# Mutating a nanobody against a TsaA-like protein

The target was a TsaA-like domain-containing protein from Edaphobacter dinghuensis, and the binder was a 113-residue nanobody (VHH). All structures and binding outcomes here came from computational prediction, and none was measured.

Target sequence: MTDPVTYTLEPIGFVHSQLRRREDAPRQGNEDAPEAWLHLSIPFLPALKGLQTGAEIVVLTWLHLADRGSLEVHPRNDAHTPLTGVFATRSPDRPNPIGLHRVTVLEIDPGTGLRVQPLEAVDGTPILDIKPVWND

Starting design: QVQLQESGGGLVQPGGSLRLSCAASGTIYSLDFAGWYRQAPGKERELVASIFRDDSTYYAESVEGRFTISRDNVKNTLYLQMNSLKPEDTAMYYCRDLDRNSWGQGTQVTVSS

A model of the two together, with the target as the first chain:
Amino acid sequence: MTDPVTYTLEPIGFVHSQLRRREDAPRQGNEDAPEAWLHLSIPFLPALKGLQTGAEIVVLTWLHLADRGSLEVHPRNDAHTPLTGVFATRSPDRPNPIGLHRVTVLEIDPGTGLRVQPLEAVDGTPILDIKPVWND
Amino acid sequence: QVQLQESGGGLVQPGGSLRLSCAASGTIYSLDFAGWYRQAPGKERELVASIFRDDSTYYAESVEGRFTISRDNVKNTLYLQMNSLKPEDTAMYYCRDLDRNSWGQGTQVTVSS
């Protein structure tokens, strides 16, 4: 067995939000989560071609404030629930804390990126990828 | 409750300069994520320039090299220095606070000989 393979991910941009701290974010996306901007770096702005206002997309983030040592959690941080492995949950505290955010595109701005809602990620959260939501 | 008020528009000859100002007022405030937009008669509103929290900027191709966006966070004021103005720059100019999705009422810029 050789050394573990690693891969470098480079953010395509950063979340710009009024949510400043992790504890201020809703535990899960809902209608009460704020609007946010997906502020994309200029080289990636052309990759928005073809997206339309009103589309649903999945935003993948790096939850840089997460505890990467967690393997078990109480779901929704409720001590009355059984201790559960993180892969059976969507807890941000996990070995590779990739956030998965289903959002609606409210606006496409050519100099900024996308205004979206609802987004529970805090300000400064790195963005890894954006994918459309399709039904097969 | 944020209010944005533009000023500094007017009539100017081609090749002239104007400096637009946008004063922000209301609750505790910073213009961390802001921009200037314009709308000519019969056209859609378009982005002119943006400024971001880290002071990086974006300019529409049609204005790059001629226009400069800046801000003064002590005065909570956004600026647009417009040099080498062309008739094509004639439009109503709007300030926007992108964080709060708030717009000013606009100031008219008219470039004609």
């Amino acid at each position: 067995m050789t050394d573990p393979v690693t891969y470098t991910l480079e953010p395509i941009g950063f979340v710009h939000s009024q949510l400043r701290r992790r504890e201020d974010a809703p535990r899960q996306g809902n209608e009460d989560a704020p609007e946010a901007w997906l502020h994309l770096s200029i080289p990636f702005l052309p990759a928005l071609k073809g997206l339309q206002t009103g589309a649903e997309i999945v935003v993948l983030t790096w939850l840089h404030l997460a505890d990467r040592g967690s393997l078990e959690v109480h779901p929704r941080n409720d001590a009355h629930t059984p201790l559960t492995g993180v892969f059976a949950t969507r807890s941000p505290d996990r070995p590779n804390p990739i956030g998965l955010h289903r959002v609606t595109v409210l606006e496409i701005d050519p100099g900024t990126g996308l205004r979206v809602q609802p987004l529970e990620a805090v300000d400064g959260t790195p963005i890894l990828d954006i994918k459309p939501v399709w039904n097969d | 409750q944020v209010q944005l008020q533009e000023s500094g528009g007017g009539l100017v000859q081609p090749g002239g300069s104007l400096r637009l100002s946008c004063a922000a007022s209301g609750t505790i405030y910073s213009l961390d994520f802001a921009g200037w937009y314009r709308q000519a008669p019969g056209k859609e509103r378009e982005l002119v320039a943006s400024i971001f929290r880290d002071d990086s900027t974006y300019y529409a191709e049609s204005v790059e090299g001629r226009f400069t966006i800046s801000r003064d966070n002590v005065k909570n004021t956004l600026y647009l220095q417009m040099n080498s103005l062309k008739p094509e720059d004639t439009a109503m100019y709007y300030c926007r606070d992108l964080d709060r999705n708030s717009w000013g009422q606009g100031t008219q810029v008219t470039v004609s000989s």

Numbering runs sequentially along each chain and follows no antibody scheme.

The starting nanobody sat against several target strands and their neighboring loops. In CDR1, Phe33 lay on the target's His16, Trp37, His39 and Thr112, and Asp32 formed a salt bridge with target Arg20. CDR2 set Phe52 against target His39, Arg53 against His16 and Asp123, and Tyr58 against Gly111. In CDR3, Arg96 paired with target Glu107, Leu98 met Trp37 and Thr112, and Asp99 met His16 and Gln18. From the framework, Tyr37 hydrogen-bonded to target Asp109 and Leu47 rested on target Pro110.

A script chose the mutations. Each variant was built from, and compared with, the best design so far, called the parent.

## 1. Histidine in place of Phe33

The binder's Phe33, in CDR1, nestled among target His16, Trp37, His39 and Thr112. With histidine there, the complex was predicted to be far less stable, and the parent was kept. The variant could not be placed reliably on the target. A smaller, more polar ring may have filled the site poorly.

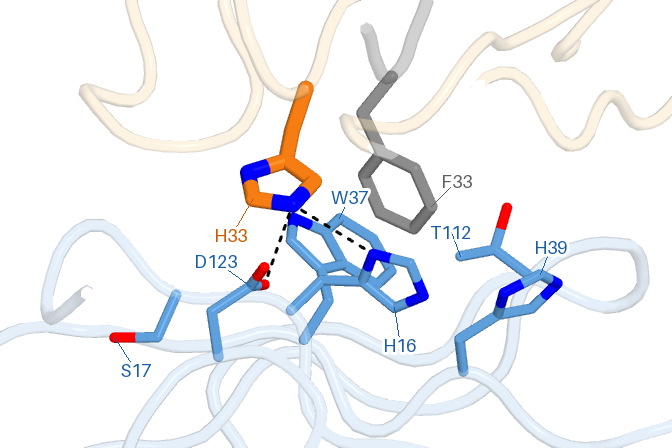
Histidine (orange) in place of the binder's Phe33 (gray), with target residues including His16, Trp37, His39 and Thr112 in blue. These views use one predicted model apiece and draw its polar contacts as dashes; some don't hold up in repeat predictions, and the text doesn't count them.

## 2. Tyrosine in place of Arg53

Arg53 of CDR2 hydrogen-bonded to target His16 and formed a salt bridge with Asp123, close to the like-charged target Arg20. Relative to the parent, the tyrosine variant was predicted to bind worse, and it was dropped. Tyrosine only grazed His16, although the binder's Phe52 gained contact with target Thr112. Losing arginine's polar bonds probably outweighed any relief from repulsion.

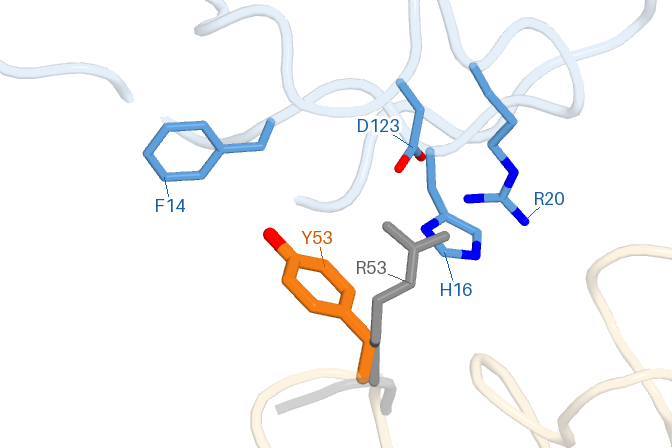
Tyrosine in place of Arg53, with target Phe14, His16, Arg20 and Asp123.

## 3. Asparagine in place of Tyr58

Tyr58 of CDR2 rested on Gly111 in a target loop. With asparagine swapped in, the nanobody ended up a much weaker predicted binder, so tyrosine stayed. Asparagine hydrogen-bonded to the Gly111 backbone, and the binder's Leu47 shifted from target Pro110 to Gly111. Binder Phe33 also lost its packing with target His39, as did Asp99 with His16. The new bond apparently could not replace a broad ring that helped seat the interface.

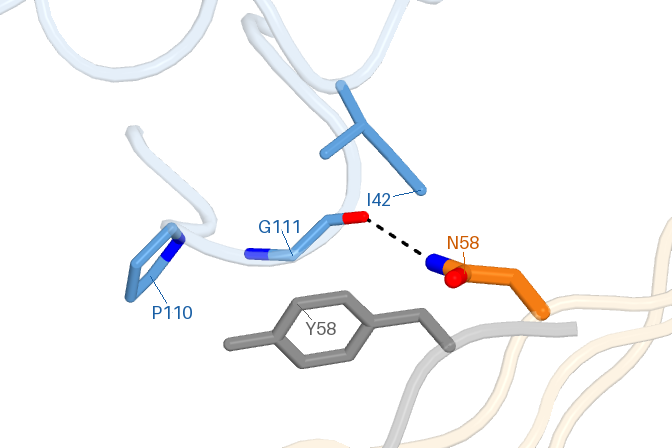
Asparagine in place of Tyr58, with target Ile42, Pro110 and Gly111.

## 4. Glutamine in place of Phe33

This mutation exchanged the CDR1 ring lying on target His16, Trp37, His39 and Thr112 for a flexible amide. Its computed effect on binding was severely detrimental, and the parent stood. No trustworthy binding arrangement emerged, which suggested that a polar chain could not stand in for the flat, nonpolar ring.

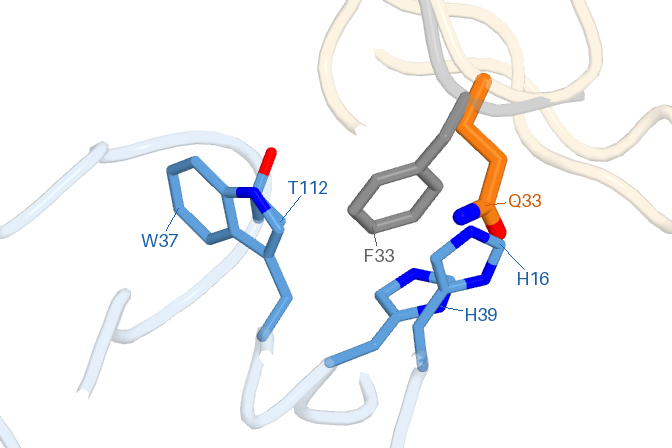
Glutamine in place of Phe33, overlaid on the parent's pose, with target His16, Trp37, His39 and Thr112.

## 5. Tyrosine in place of Phe33

Tyrosine retained the ring that met target His16, Trp37, His39 and Thr112, adding only a hydroxyl. The prediction flagged this variant as much looser than the parent, and it was discarded. Its position on the target was uncertain. The site may have lacked either room or a hydrogen-bonding partner for the hydroxyl.

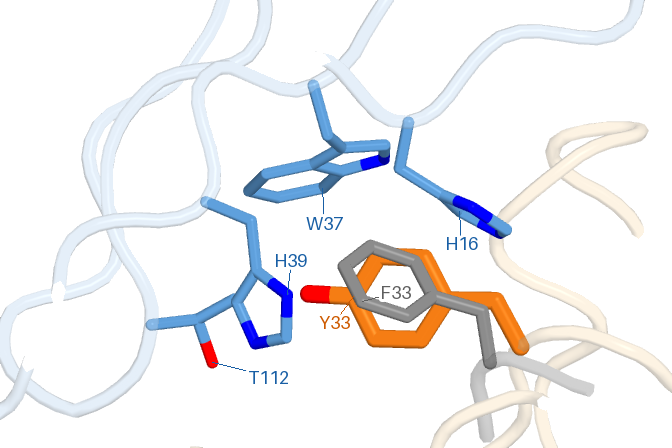
Tyrosine in place of Phe33, with target His16, Trp37, His39 and Thr112.

## 6. Phenylalanine in place of Arg96

Arg96 of CDR3 formed a salt bridge with target Glu107, with target Arg115 nearby. In predicted binding, phenylalanine made the nanobody far inferior to the parent, and arginine was retained. The modelled complex was too uncertain to yield contacts. An uncharged ring could not pair with Glu107, a plausible cause of the decline.

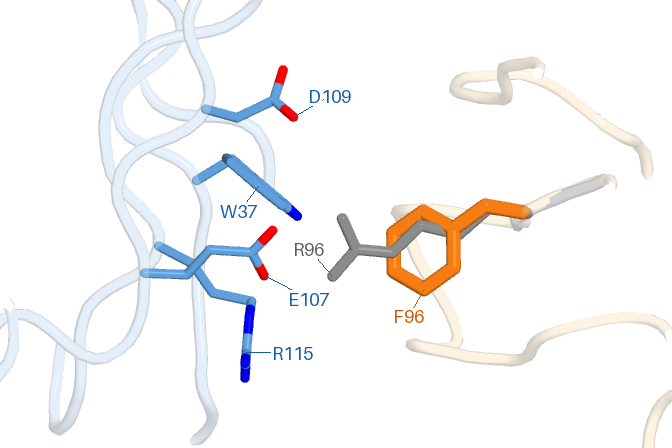
Phenylalanine in place of Arg96, overlaid on the parent's pose, with target Trp37, Glu107, Asp109 and Arg115.

## 7. Tryptophan in place of Arg53

The binder's Arg53 linked target His16 and Asp123, beside Arg20. Once the binder acquired tryptophan there, the complex was expected to be much less stable, so the parent remained. The variant found no dependable placement. It probably suffered both from losing the salt bridge and from bringing a bulky, rigid group into a charged patch.

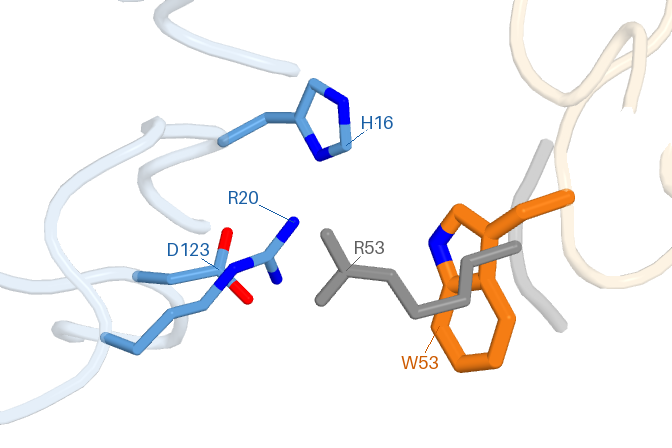
Tryptophan in place of Arg53, with target His16, Arg20 and Asp123.

## 8. Valine in place of Tyr58

The ring of the binder's Tyr58 covered target Gly111. Swapping in valine left a far weaker binder in the prediction, and the mutation was not kept. Valine still touched Gly111, but binder Leu47 moved from target Pro110 to Asp109. As with asparagine, binder Phe33 and Asp99 lost their packing with target His39 and His16, respectively. Nonpolar character alone seemed insufficient without the ring's reach.

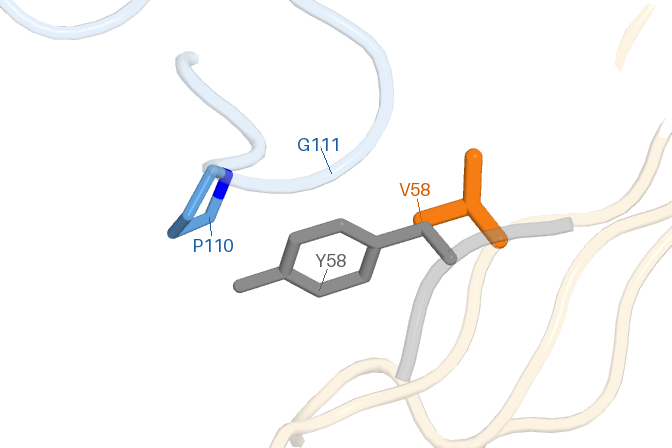
Valine in place of Tyr58, with target Pro110 and Gly111.

## 9. Isoleucine in place of Thr57

Thr57 of CDR2 only brushed target Ile42. The modelled effect of isoleucine on binding was detrimental, and threonine stayed. Isoleucine made no consistent target contact, and packing was lost between binder Phe33 and target His39 and between binder Asp99 and target His16. Contacts at position 57 did not explain the result, although an indirect shift of CDR2 was possible.

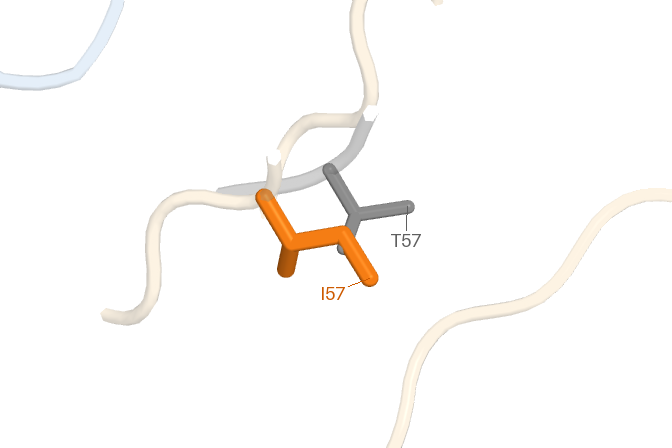
Isoleucine in place of Thr57, with no target residue near enough to be drawn.

## 10. Asparagine in place of Phe33

Here a short amide replaced the CDR1 ring that spanned target His16, Trp37, His39 and Thr112. Compared with the parent, the variant was predicted to bind far worse, and it was set aside. Like the histidine, glutamine and tyrosine variants, it had no reliable bound position. All of them added polarity and altered shape, suggesting a close, nonpolar fit for phenylalanine.

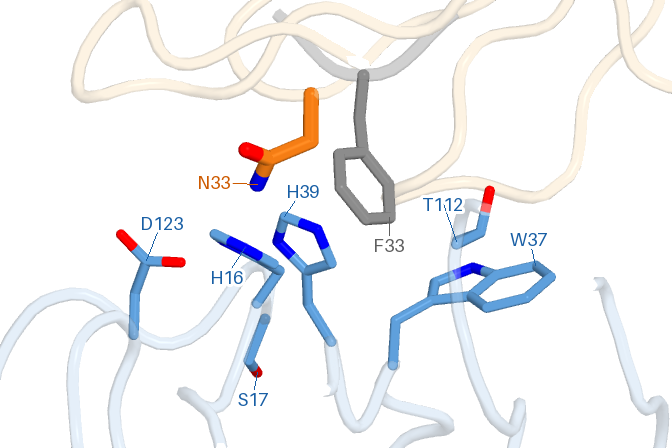
Asparagine in place of Phe33, with target residues including His16, Trp37, His39 and Thr112.

## 11. Serine in place of Asp99

Asp99 of CDR3 leaned on and hydrogen-bonded to target His16, and made a backbone hydrogen bond to Gln18. With serine swapped in, the nanobody ended up a stronger predicted binder and became the new parent. Serine kept those hydrogen bonds but gave up the packing. No added contact explained the gain. A small, neutral hydroxyl may have done the same bonding without the cost of partly burying a charge.

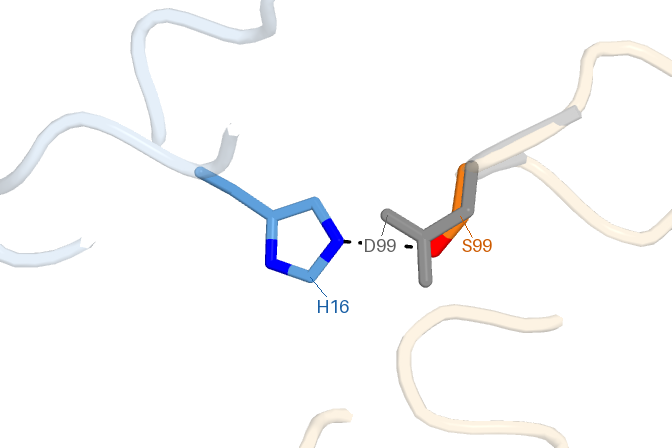
Serine in place of Asp99, with target His16.

## 12. Lysine in place of Leu98

Leu98 of CDR3 lay against target Trp37 and Thr112, with a backbone hydrogen bond to Trp37. The predicted effect of lysine on binding was favorable, and this variant, also carrying Ser99, became the parent.

Lysine preserved the Trp37 interactions, formed a salt bridge with target Asp109 and hydrogen-bonded to Thr112. The binder's Tyr58 also gained contact with target Pro110. Lysine's hydrocarbon stem probably took over leucine's packing role while its charged tip reached polar partners that leucine could not use.

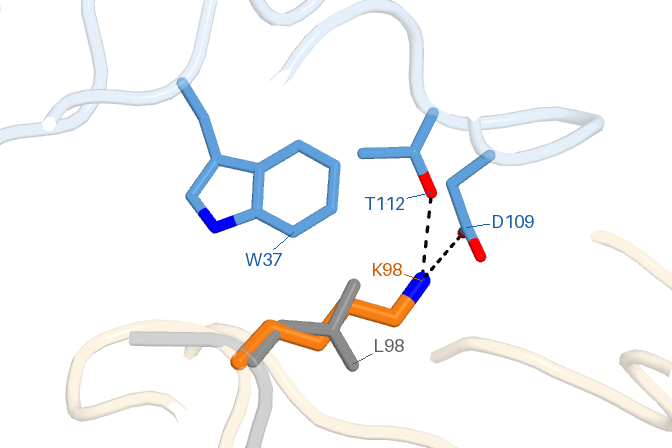
Lysine in place of Leu98, with target Trp37, Asp109 and Thr112.

## 13. Valine in place of Phe52

In the new parent, Phe52 of CDR2 pressed against target His39 and Thr112. Valine was flagged as giving much looser predicted binding, and it was not adopted. It still met His39 but no longer Thr112. The short, branched side chain was probably too small to span that surface.

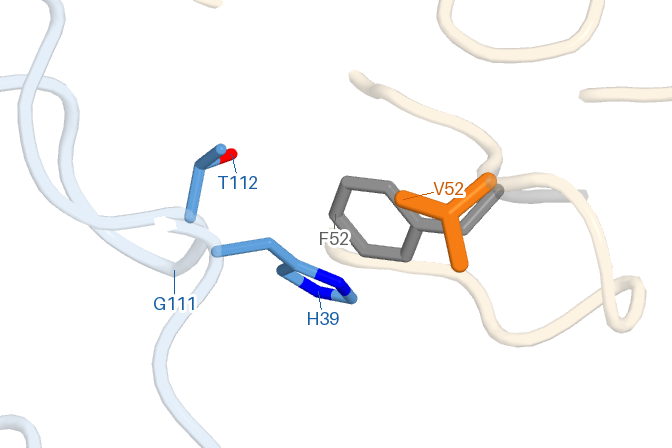
Valine in place of Phe52, with target His39, Gly111 and Thr112.

## 14. Tyrosine in place of Ser99

The parent's Ser99 hydrogen-bonded to target His16. In terms of computed binding, tyrosine made the nanobody greatly inferior to the parent, so serine stayed.

Tyrosine hydrogen-bonded to target His16 and Asp123, lay against His16 and Ser17, and made a backbone hydrogen bond to Gln18. However, the binder's Phe33 lost contact with target His39. Accommodating the large ring may have unsettled the central packing, a cost that richer local contacts did not repay.

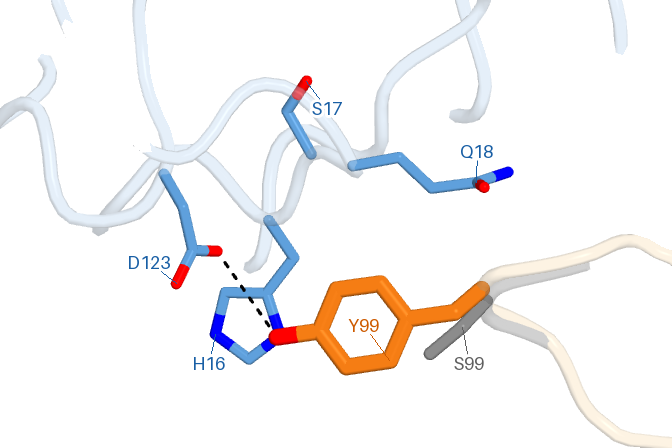
Tyrosine in place of Ser99, with target His16, Ser17, Gln18 and Asp123.

## 15. Tyrosine in place of Arg53

This mutation recurred on the parent carrying Lys98 and Ser99, where Arg53 still bonded to target His16 and Asp123 near Arg20. With tyrosine, the complex was predicted to be less stable, and the parent was unchanged. The ring merely skimmed target His16 and His39. The changes in CDR3 apparently had not made arginine's polar bonds dispensable.

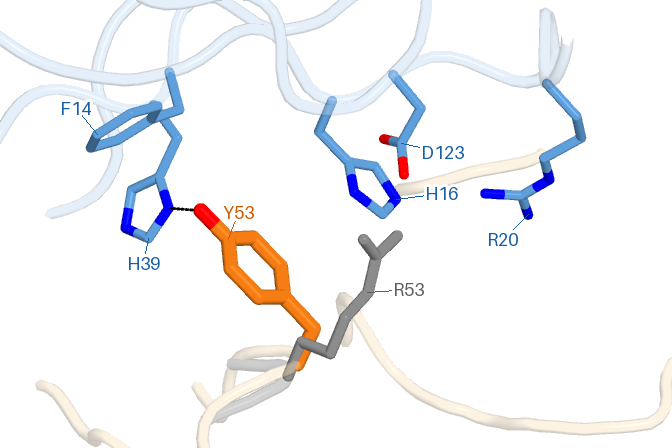
Tyrosine in place of Arg53, with target residues including His16, Arg20, His39 and Asp123.

## 16. Leucine in place of Arg96

The binder's Arg96 still paired with target Glu107 beside Arg115. Relative to the parent, the leucine variant was expected to bind far worse, and it was dropped. As with phenylalanine, no convincing complex emerged. Both aliphatic and aromatic replacements had fared badly, pointing to the lost salt bridge as the likely shared cause.

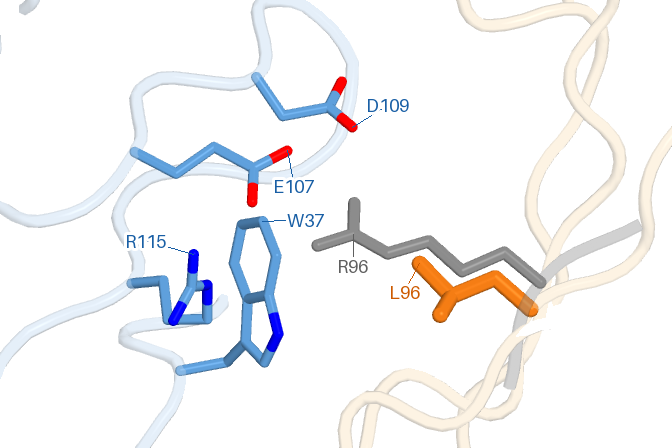
Leucine in place of Arg96, with target Trp37, Glu107, Asp109 and Arg115.

## 17. Phenylalanine in place of Tyr58

The parent's Tyr58 lay across target Pro110 and Gly111. With phenylalanine swapped in, the nanobody was predicted to bind about as well as the parent, which was kept. Phenylalanine covered the same residues. Taken with the asparagine and valine variants, this suggested that the ring mattered and the hydroxyl added little.

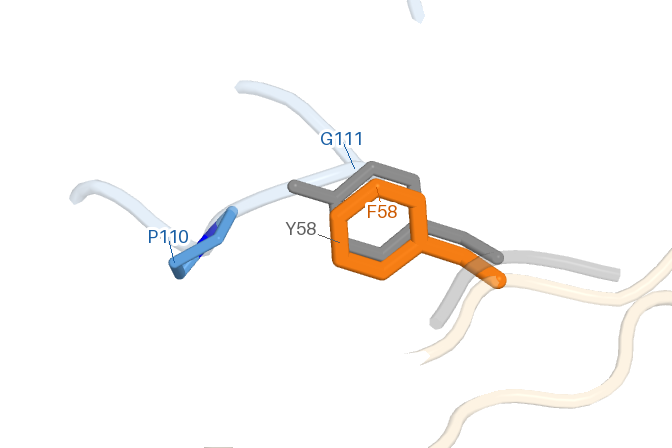
Phenylalanine in place of Tyr58, with target Pro110 and Gly111.

## 18. Serine in place of Phe52

The binder's Phe52 spanned target His39 and Thr112. The computed effect of serine on binding was strongly detrimental, and phenylalanine remained. Serine scarcely reached His39, and binder Leu47 lost contact with target Pro110. As with valine, the likely problem was the removal of a broad packing surface.

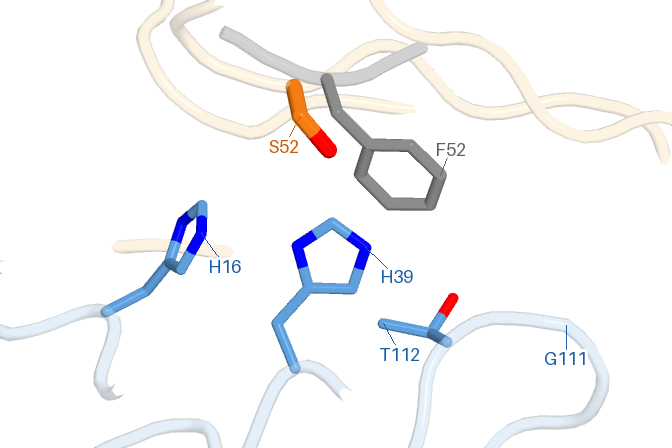
Serine in place of Phe52, with target His16, His39, Gly111 and Thr112.

## The best design and what the target favored

The best design was variant 12, with lysine in place of Leu98 and serine in place of Asp99. It was predicted to bind better than the starting design, with moderate confidence in the modelled interface.

Final design: QVQLQESGGGLVQPGGSLRLSCAASGTIYSLDFAGWYRQAPGKERELVASIFRDDSTYYAESVEGRFTISRDNVKNTLYLQMNSLKPEDTAMYYCRDKSRNSWGQGTQVTVSS

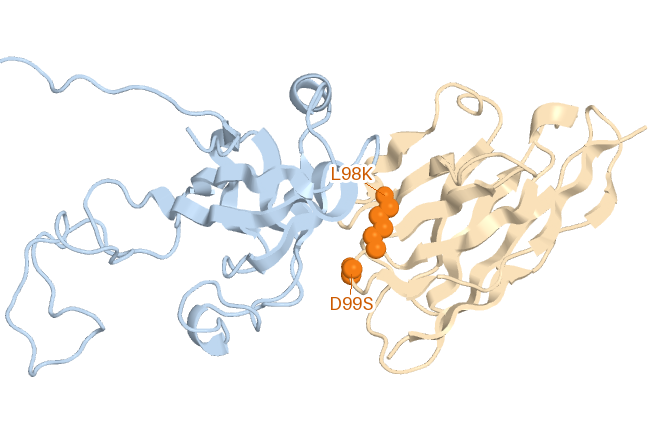
The whole final complex, with the target in pale blue, the binder in pale orange and the side chains that differ from the start as orange spheres.

The predictions favored a binder with an aromatic core. Phe33, on target His16, Trp37, His39 and Thr112, tolerated none of the replacements tried, even tyrosine. Phe52 supplied a broad face for target His39 and Thr112, and either tyrosine or phenylalanine at position 58 covered target Pro110 and Gly111. Framework Tyr37 and Leu47 also touched that part of the target but were never varied.

Around this core, the predictions favored positive side chains facing the target's acidic ones: Arg53 with Asp123, Arg96 with Glu107, and Lys98 with Asp109. The binder's arginines were preferred despite target arginines nearby. At position 99, small, neutral serine suited target His16 better than aspartate or tyrosine did.

The predictions disfavored added polarity at binder position 33, small side chains at 52 or 58, uncharged hydrophobic or aromatic groups at 53 or 96, isoleucine at 57, and a bulky ring at 99. New contacts appeared to help only when the existing aromatic packing stayed intact.